# Fitting a nanobody to a Spo0E family phosphatase

A phenylalanine on a short loop between two helices marked the binding site on the target, a Bacillus aspartyl-phosphate phosphatase of the Spo0E family.

Target sequence: MLMAKLNDLIENKKLKLVELVKKHGFSHTKVLHLSQEIDKLINKYMIIKKEPYNSRVQSEQIHKINKENNLII

Starting nanobody: QVQLQESGGGLVQPGGSLRLSCIASGRTSSIHMAGWFRQVPGKERTFVSGIRWNSGDTYYVNSVKGRFTISRDRAKNTVYLQMNSLKPEDTAVYYCAAGLYGSGTEYWGQGTQVTVSS

Here is the predicted structure of the unmutated complex.
């Protein structure tokens, strides 16, 4: 469930990136910032996905990511 | 600075395929996103497809989803656009573009003509 919420956040930001690129091209500061934000989220998602044997650590990483992105209270 | 050179354009019948290539040279380690725009004479250049350089995630406008595939080879500093099921409305000059981290400057190729006509 928490990984699914992170994936939804990533996909929604990817849709926003397409709209910004359509309007501004690749080099606008909004495009650069959102692109970097997406890269960071994907890297965190992939790190968590690759560590299945430590469920407590994985759960804590997902919680931290969700809190940083305002996905949970 | 980055230089971009496109190739692979041409004349093709509706339903046909073309593969565009774009070779990047110069300070390519700073590329954050690269991709393709297209321009019909008398209209503004419009976004077609993009790829994030490090992650490889891809982006498409709706009108080309399922027909076009963007990819890149970081070792060759090359971006590709595989264009399948081409339609007359895909006729345009296709430009390769790259955006760099830490720069507000967008780099462009000189363009390659794609013409879809019977």
């Amino acid at each position: 469930m928490l990984m699914a919420k992170l994936n939804d956040l990533i996909e929604n930001k990817k849709l926003k990136l397409v709209e910004l690129v359509k309007k501004h091209g690749f080099s606008h500061t909004k495009v650069l910032h959102l692109s970097q934000e997406i890269d960071k989220l994907i890297n965190k998602y992939m790190i968590i996905k690759k560590e299945p044997y430590n469920s407590r650590v994985q759960s804590e990483q997902i919680h931290k990511i969700n809190k940083e992105n305002n996905l949970i209270i | 600075q980055v230089q971009l050179q496109e190739s692979g354009g041409g004349l093709v019948q509706p339903g046909g395929s073309l593969r565009l290539s774009c070779i990047a040279s110069g300070r390519t380690s700073s590329i954050h996103m690269a991709g393709w725009f297209r321009q019909v004479p008398g209209k503004e250049r419009t976004f077609v497809s993009g790829i994030r350089w490090n992650s490889g995630d891809t982006y498409y406008v709706n009108s080309v989803k399922g027909r076009f595939t963007i990819s890149r080879d970081r070792a060759k500093n090359t971006v590709y656009l595989q264009m399948n099921s081409l339609k007359p409305e895909d006729t345009a000059v296709y430009y390769c573009a790259a955006g760099l981290y830490g720069s507000g400057t967008e780099y462009w190729g000189q363009g390659t003509q794609v013409t879809v006509s019977s």

All structures were modeled, and the effects on binding are estimates that no experiment has tested. Numbering is sequential along each chain, not by antibody convention.

Initially, binder residues M33, F37, F47, A97 and E106 surrounded that phenylalanine, target F26, while CDR2 reached the helices. Each variant was compared with the reference, the best design so far. Residues below belong to the binder unless labeled as the target's.

## 1. G35F/Y101F

G35 in CDR1 grazed target F26, and Y101 in CDR3 grazed target Q36 and D39. With both replaced, the binder plausibly bound worse, according to the prediction. No reliable pose emerged to show which phenylalanine was responsible.

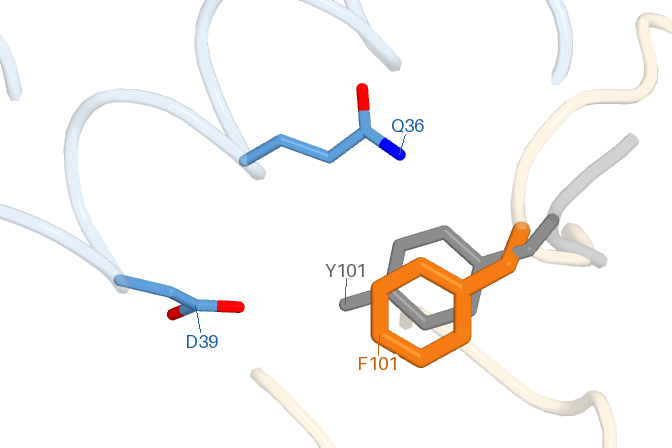
Y101F overlaid on the earlier pose near target Q36 and D39, with the old side chain gray, the new one orange and target residues blue. Only one of the repeated predictions is pictured each time, with dashes for its possible hydrogen bonds; the discussion ignores those that don't recur across predictions.

## 2. A98N

A98 in CDR3 lay at the fringe of target F26 and S27. With A98N, the modeled binder appeared to bind more tightly and became the reference. Asparagine stayed equally peripheral, but H32 gained packing against target S35, suggesting an indirect effect on loop positioning.

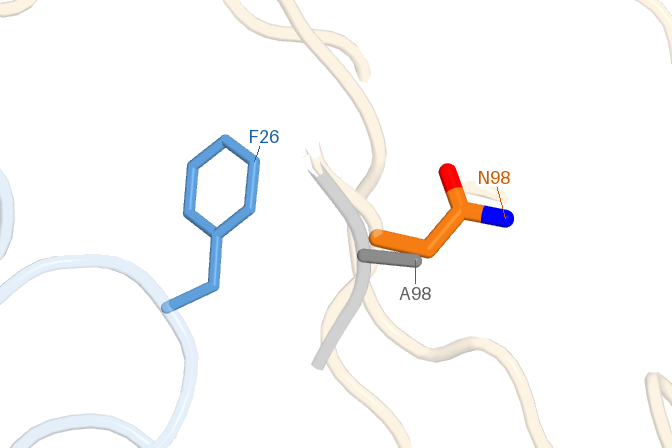
A98N beside target F26.

## 3. I31L/D57S/G104P

I31 in CDR1 had no lasting contact, D57 in CDR2 formed a salt bridge with target K14, and G104 in CDR3 brushed target S27. This variant was predicted to bind far more tightly, and all three substitutions were carried forward.

S57 and S55 now hydrogen-bonded to target D39, the T58 backbone bonded to target K14, and F47 reached target V18. H32 lost target S35, and F37 lost target G25, while L31 and P104 added no contacts. Removing a negative charge near target D39 may have helped, as may stiffening CDR3 with proline, but neither was isolated.

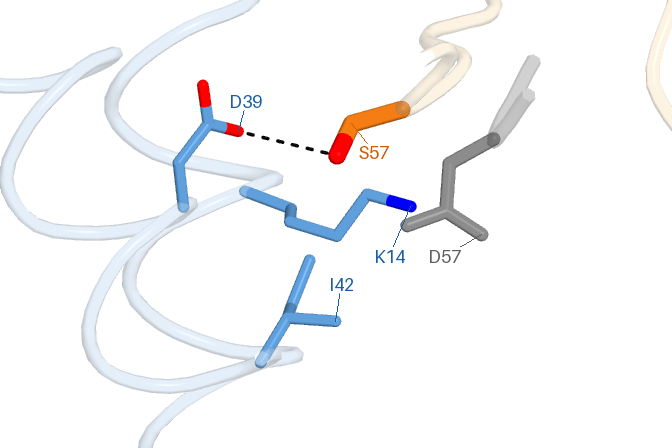
D57S with target K14, D39 and I42.

## 4. R52L/A97T

R52 in CDR2 hydrogen-bonded to target S35 and formed a salt bridge with target D39; A97 in CDR3 touched target F26. The model indicated essentially unaltered binding, and the reference stayed.

L52 packed against target S35 and I38, and T97 still met target F26. New packing may have offset the lost polar bonds.

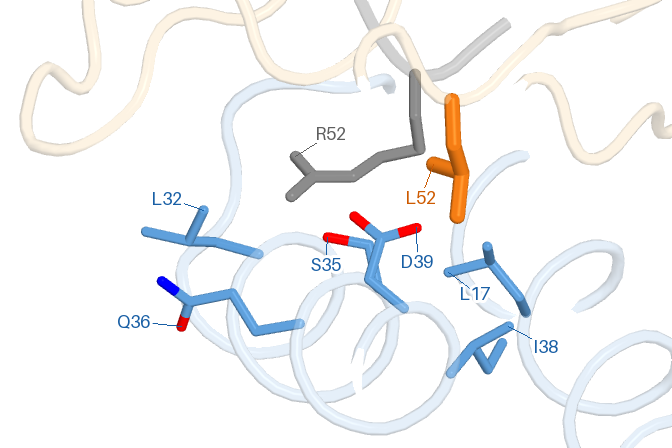
R52L with target S35, I38 and D39.

## 5. P104L

P104 only skimmed target S27. In predicted binding, P104L made the binder far inferior to the reference. Leucine merely brushed target S27 and H28, so contacts did not explain the drop. Proline's ring restricts the backbone and may have held CDR3 in a useful shape.

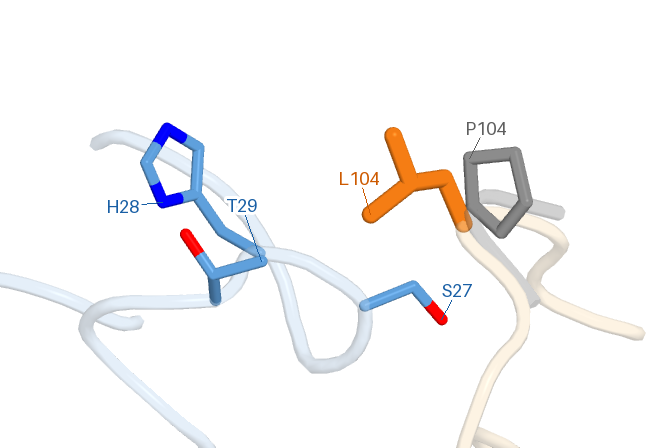
P104L near target S27, H28 and T29.

## 6. T105H/E106D

In CDR3, the T105 backbone bonded to target S27, while E106 lay against target G25 and F26, bonding to the latter's backbone. With this pair in place, the modeled binder plausibly bound better, and it became the reference.

H105 kept the backbone bond. D106 retained glutamate's contacts and added hydrogen bonds to target S27. The shorter acid probably fitted the loop more closely, although histidine may also have contributed.

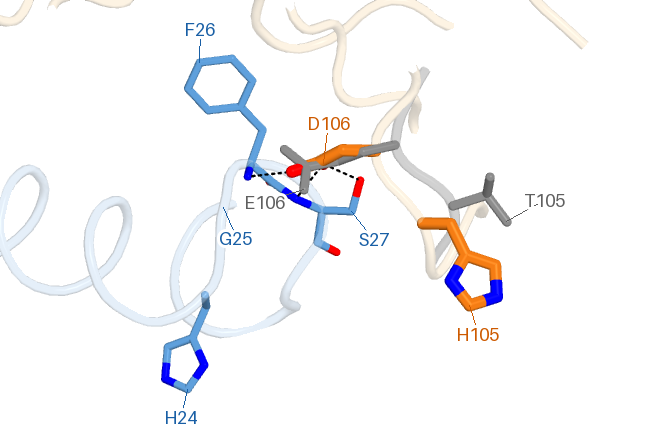
T105H/E106D beside target G25, F26 and S27.

## 7. G35A/P104V/D106E

G35 and P104 bordered the target loop to which D106 hydrogen-bonded. With these substitutions, the binder appeared to bind far less tightly in the model. Its pose was uncertain, but losing both proline and aspartate could have unsettled CDR3.

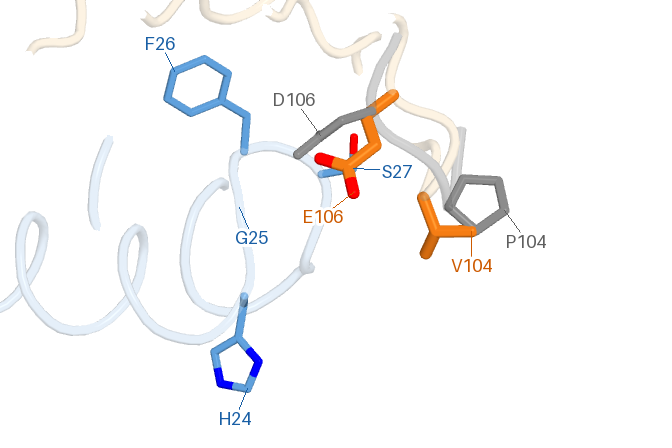
P104V/D106E overlaid on the earlier pose near target G25, F26 and S27.

## 8. Y101P/D106L

Y101 now rested on target L32, and D106 bonded to target F26 and S27. The computed result was much looser binding. P101 still touched target L32, but L106 kept only packing against target F26. Leucine's side chain cannot hydrogen-bond, a likely cost here.

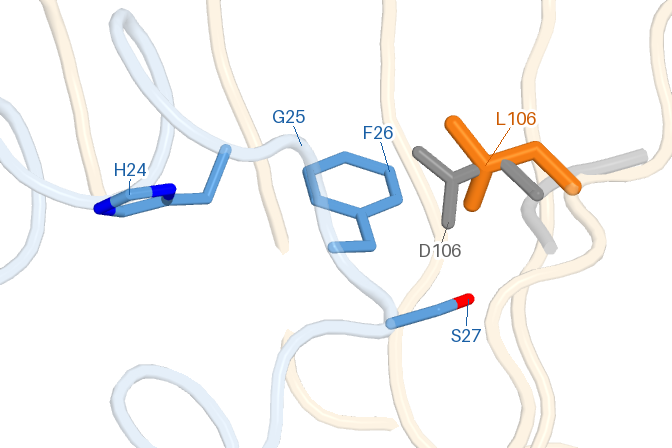
D106L beside target G25, F26 and S27.

## 9. G50R/R52Q

G50 in CDR2 grazed target F26, while R52 engaged target S35 and D39. The model indicated severely impaired binding and gave no dependable pose. Since variant 4 had tolerated losing R52, crowding by R50 was a reasonable suspicion.

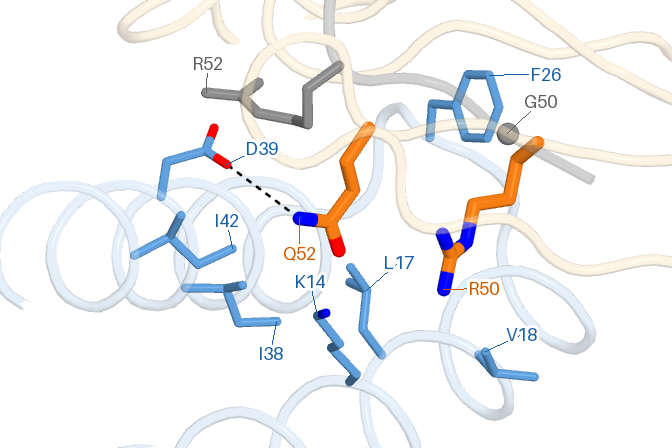
G50R/R52Q with target F26, I38 and D39.

## 10. R52S/D106E

R52 paired with target D39, and D106 gripped the target loop. The substitutions presumably left the binder inferior to the reference in predicted affinity.

S52 hydrogen-bonded to target D39, but the salt bridge and the S57 bond disappeared. E106 kept only part of the bonding to target S27. Either loss could have mattered.

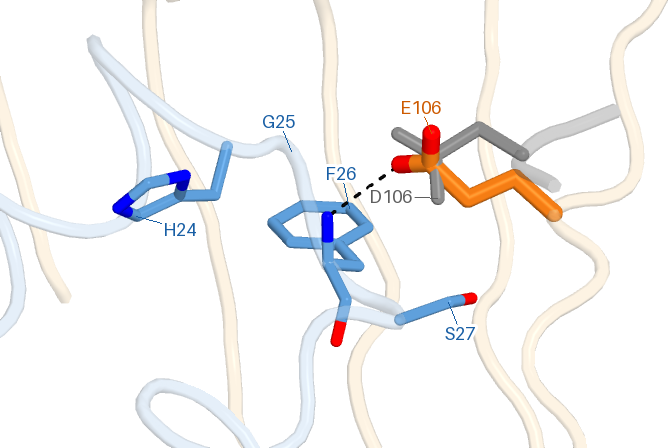
D106E beside target G25, F26 and S27.

## 11. S57E/G99L

S57 bonded to target D39, and G99 in CDR3 skirted target F26 and S27. With both replaced, the modeled binder plausibly bound far worse. Without a trustworthy pose, repulsion between acids and crowding by leucine remained conjectures.

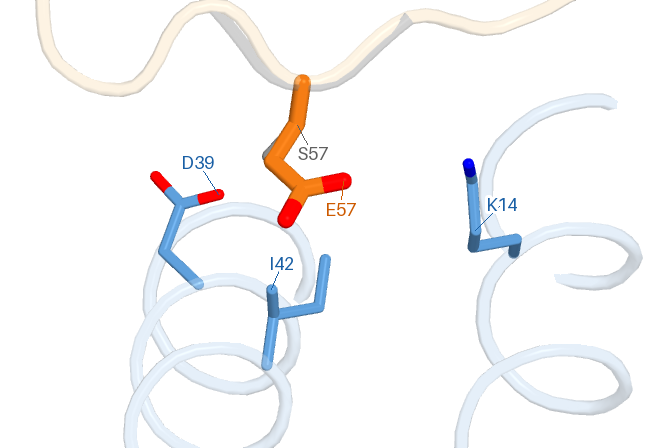
S57E overlaid on the earlier pose near target K14, D39 and I42.

## 12. H32F/A34M/H105E

In CDR1, H32 bonded to the target F26 backbone and touched target L32, while A34 grazed target F26. The H105 backbone bonded to target S27. This variant appeared to bind less tightly in the model.

F32 kept the packing but lost the hydrogen bond, and D106 lost its backbone bond to target S27, both possible costs. M34 and E105 preserved their predecessors' contacts.

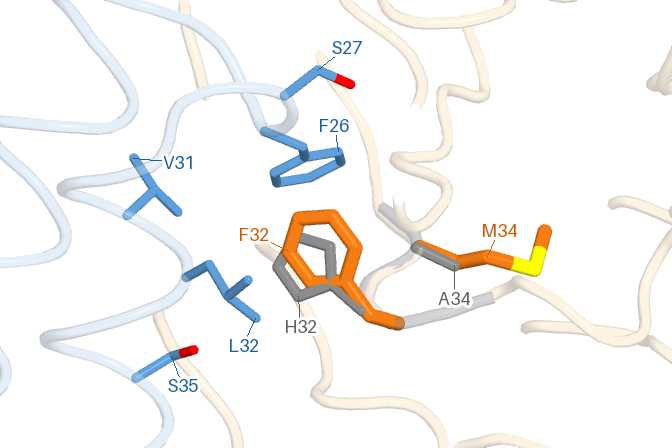
H32F/A34M with target F26 and L32.

## 13. A34D/Y101F

A34 bordered target F26, and Y101 leaned on target L32. The prediction for this pair was looser binding. Both positions kept their contacts, but H32 lost its hold on target F26 and L32. A charge at the usually inward-facing position 34 may have disturbed CDR1.

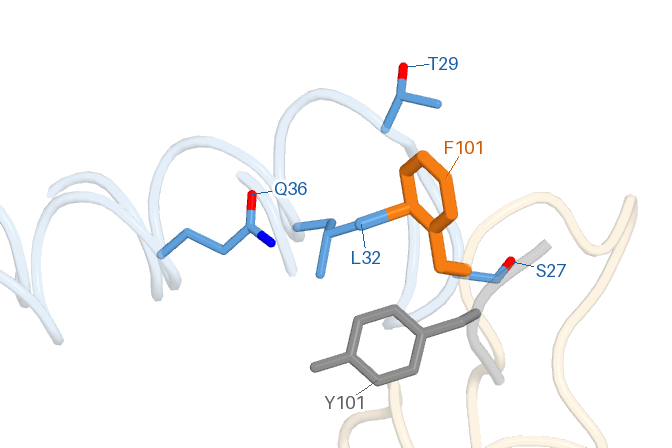
Y101F near target L32 and Q36.

## 14. G50V/T58D

G50 scarcely met target F26, and the T58 backbone bonded to target K14. Modeling returned greatly impaired binding. D58 kept its bond and V50 pressed against target F26, but framework F47 lost target V21 and F26. Valine may have displaced a more useful aromatic contact.

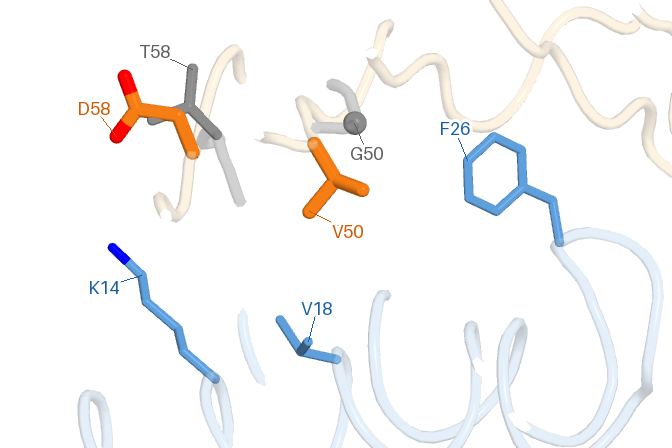
G50V/T58D with target K14, V18 and F26.

## 15. G50D/S55R/Y59L

In CDR2, G50 bordered target F26, S55 bonded to target D39, and Y59 covered target K14, L17, V18 and I38. In computed binding, the variant was far inferior to the reference. No convincing pose emerged, although an acid beside a hydrophobic ring was one possible liability.

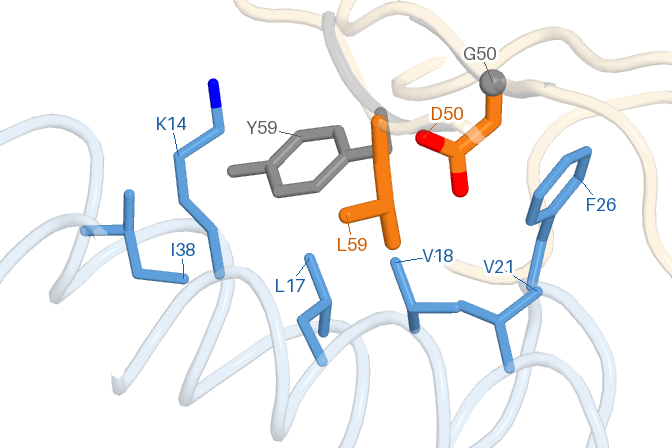
G50D/Y59L overlaid on the earlier pose near target L17, V18, F26 and I38.

## 16. Y59P

Y59 spanned both target helices. With proline there, the binder plausibly bound far worse, by the model's estimate. P59 reached only target V18, and T58 lost its backbone bond to target K14. Proline probably both removed a broad packing surface and distorted the strand.

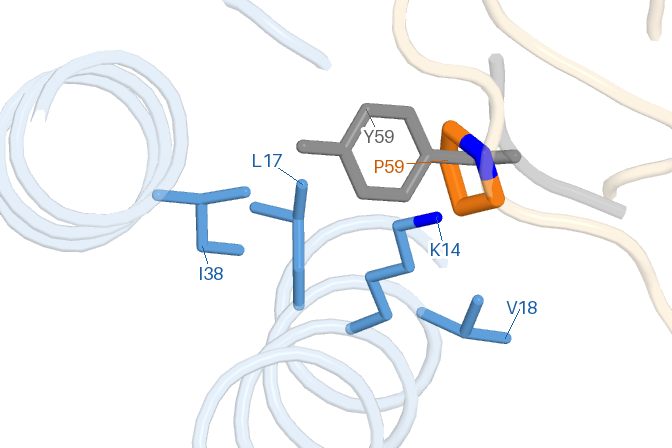
Y59P with target K14, L17, V18 and I38.

## 17. S55A/G99K

S55 hydrogen-bonded to target D39, and G99 sat beside the target loop. With these substitutions, the modeled binder appeared to bind less tightly.

A55 merely touched target D39. K99 packed against target F26 and S27, while H32 and H105 lost their bonds to that loop. Extra packing apparently did not repay the lost hydrogen bonds.

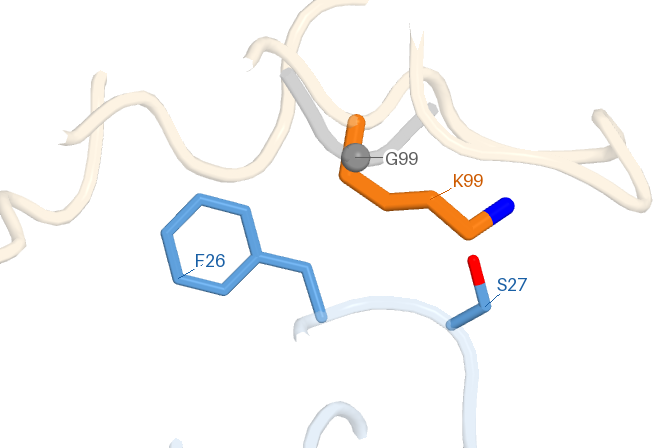
G99K beside target F26 and S27.

## 18. S57D/G99R/D106Q

S57 bonded to target D39, while G99 brushed the target loop that D106 held. This combination was expected to bind far more loosely. The pose was unresolved, though an acid near target D39 and bulk at position 99 were plausible burdens.

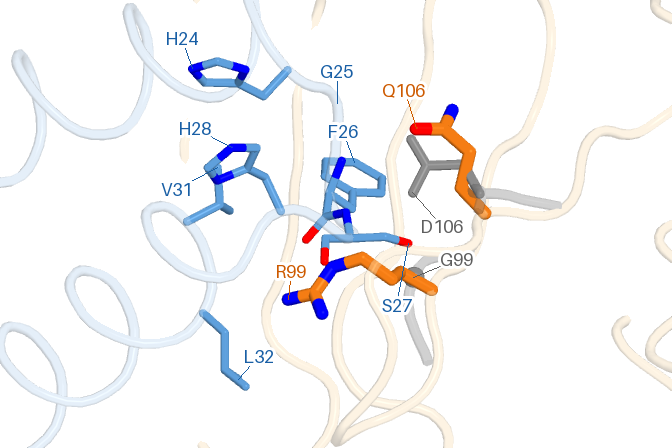
G99R/D106Q overlaid on the earlier pose near target F26, S27 and L32.

## 19. G99L/D106V

G99 lightly touched target F26 and S27, both hydrogen-bond partners of D106. The model indicated strongly impaired binding.

L99 packed against target F26 and L32, V106 met the target loop without hydrogen bonds, and H32 shifted to target S35 and D39. Hydrophobic contact again seemed a poor replacement for polar bonds.

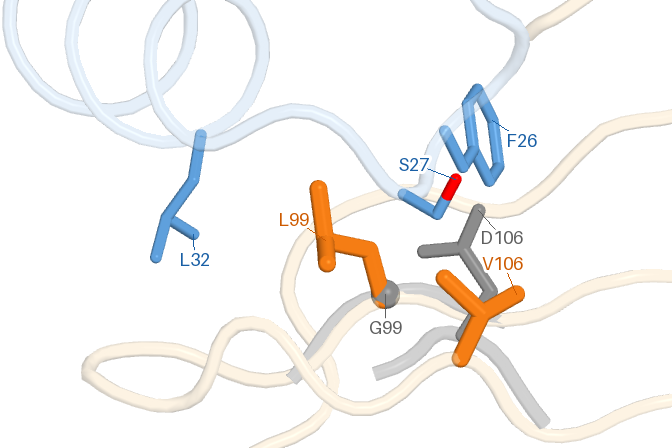
G99L/D106V near target F26, S27 and L32, with the old binder overlaid on the new pose.

## The resulting design and what the target wants

The best design came from variant 6 and carried I31L/D57S/A98N/G104P/T105H/E106D. It was predicted to bind far better than the start, with a confidently modeled interface.

Final sequence: QVQLQESGGGLVQPGGSLRLSCIASGRTSSLHMAGWFRQVPGKERTFVSGIRWNSGSTYYVNSVKGRFTISRDRAKNTVYLQMNSLKPEDTAVYYCANGLYGSPHDYWGQGTQVTVSS

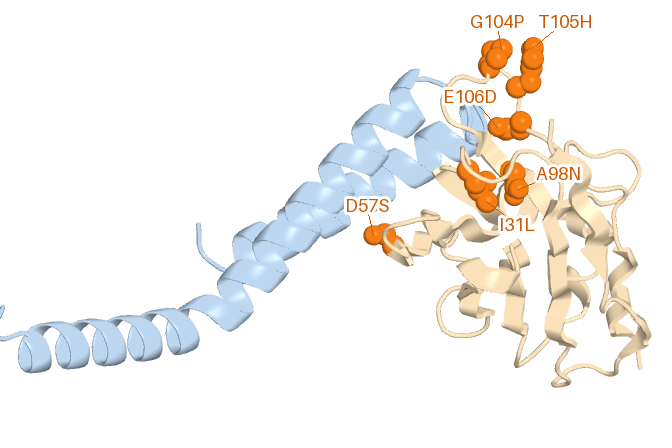
The final complex, with the target pale blue, the binder pale orange and side chains that differ from the start as orange spheres.

The predictions favored a hydrophobic pocket for target F26, built from M33, F37, F47 and A97, with polar partners for the surrounding loop: histidine at 32, the backbone at 105 and a short acid at 106. Asparagine at 98 and proline at 104 were preferred despite minimal contact, perhaps for shaping CDR3.

Along the helices, they favored a broad aromatic side chain at 59 and small hydrogen-bond donors at 55 and 57, facing target D39. Arginine suited position 52, although leucine was tolerated alongside A97T.

The clearest substitutions to avoid were P104L and Y59P, each tried alone. Evidence from combined substitutions also argued against enlarging glycines 35, 50 and 99, placing an acid at 57, or trading the hydrogen bonds of D106 for hydrophobic packing.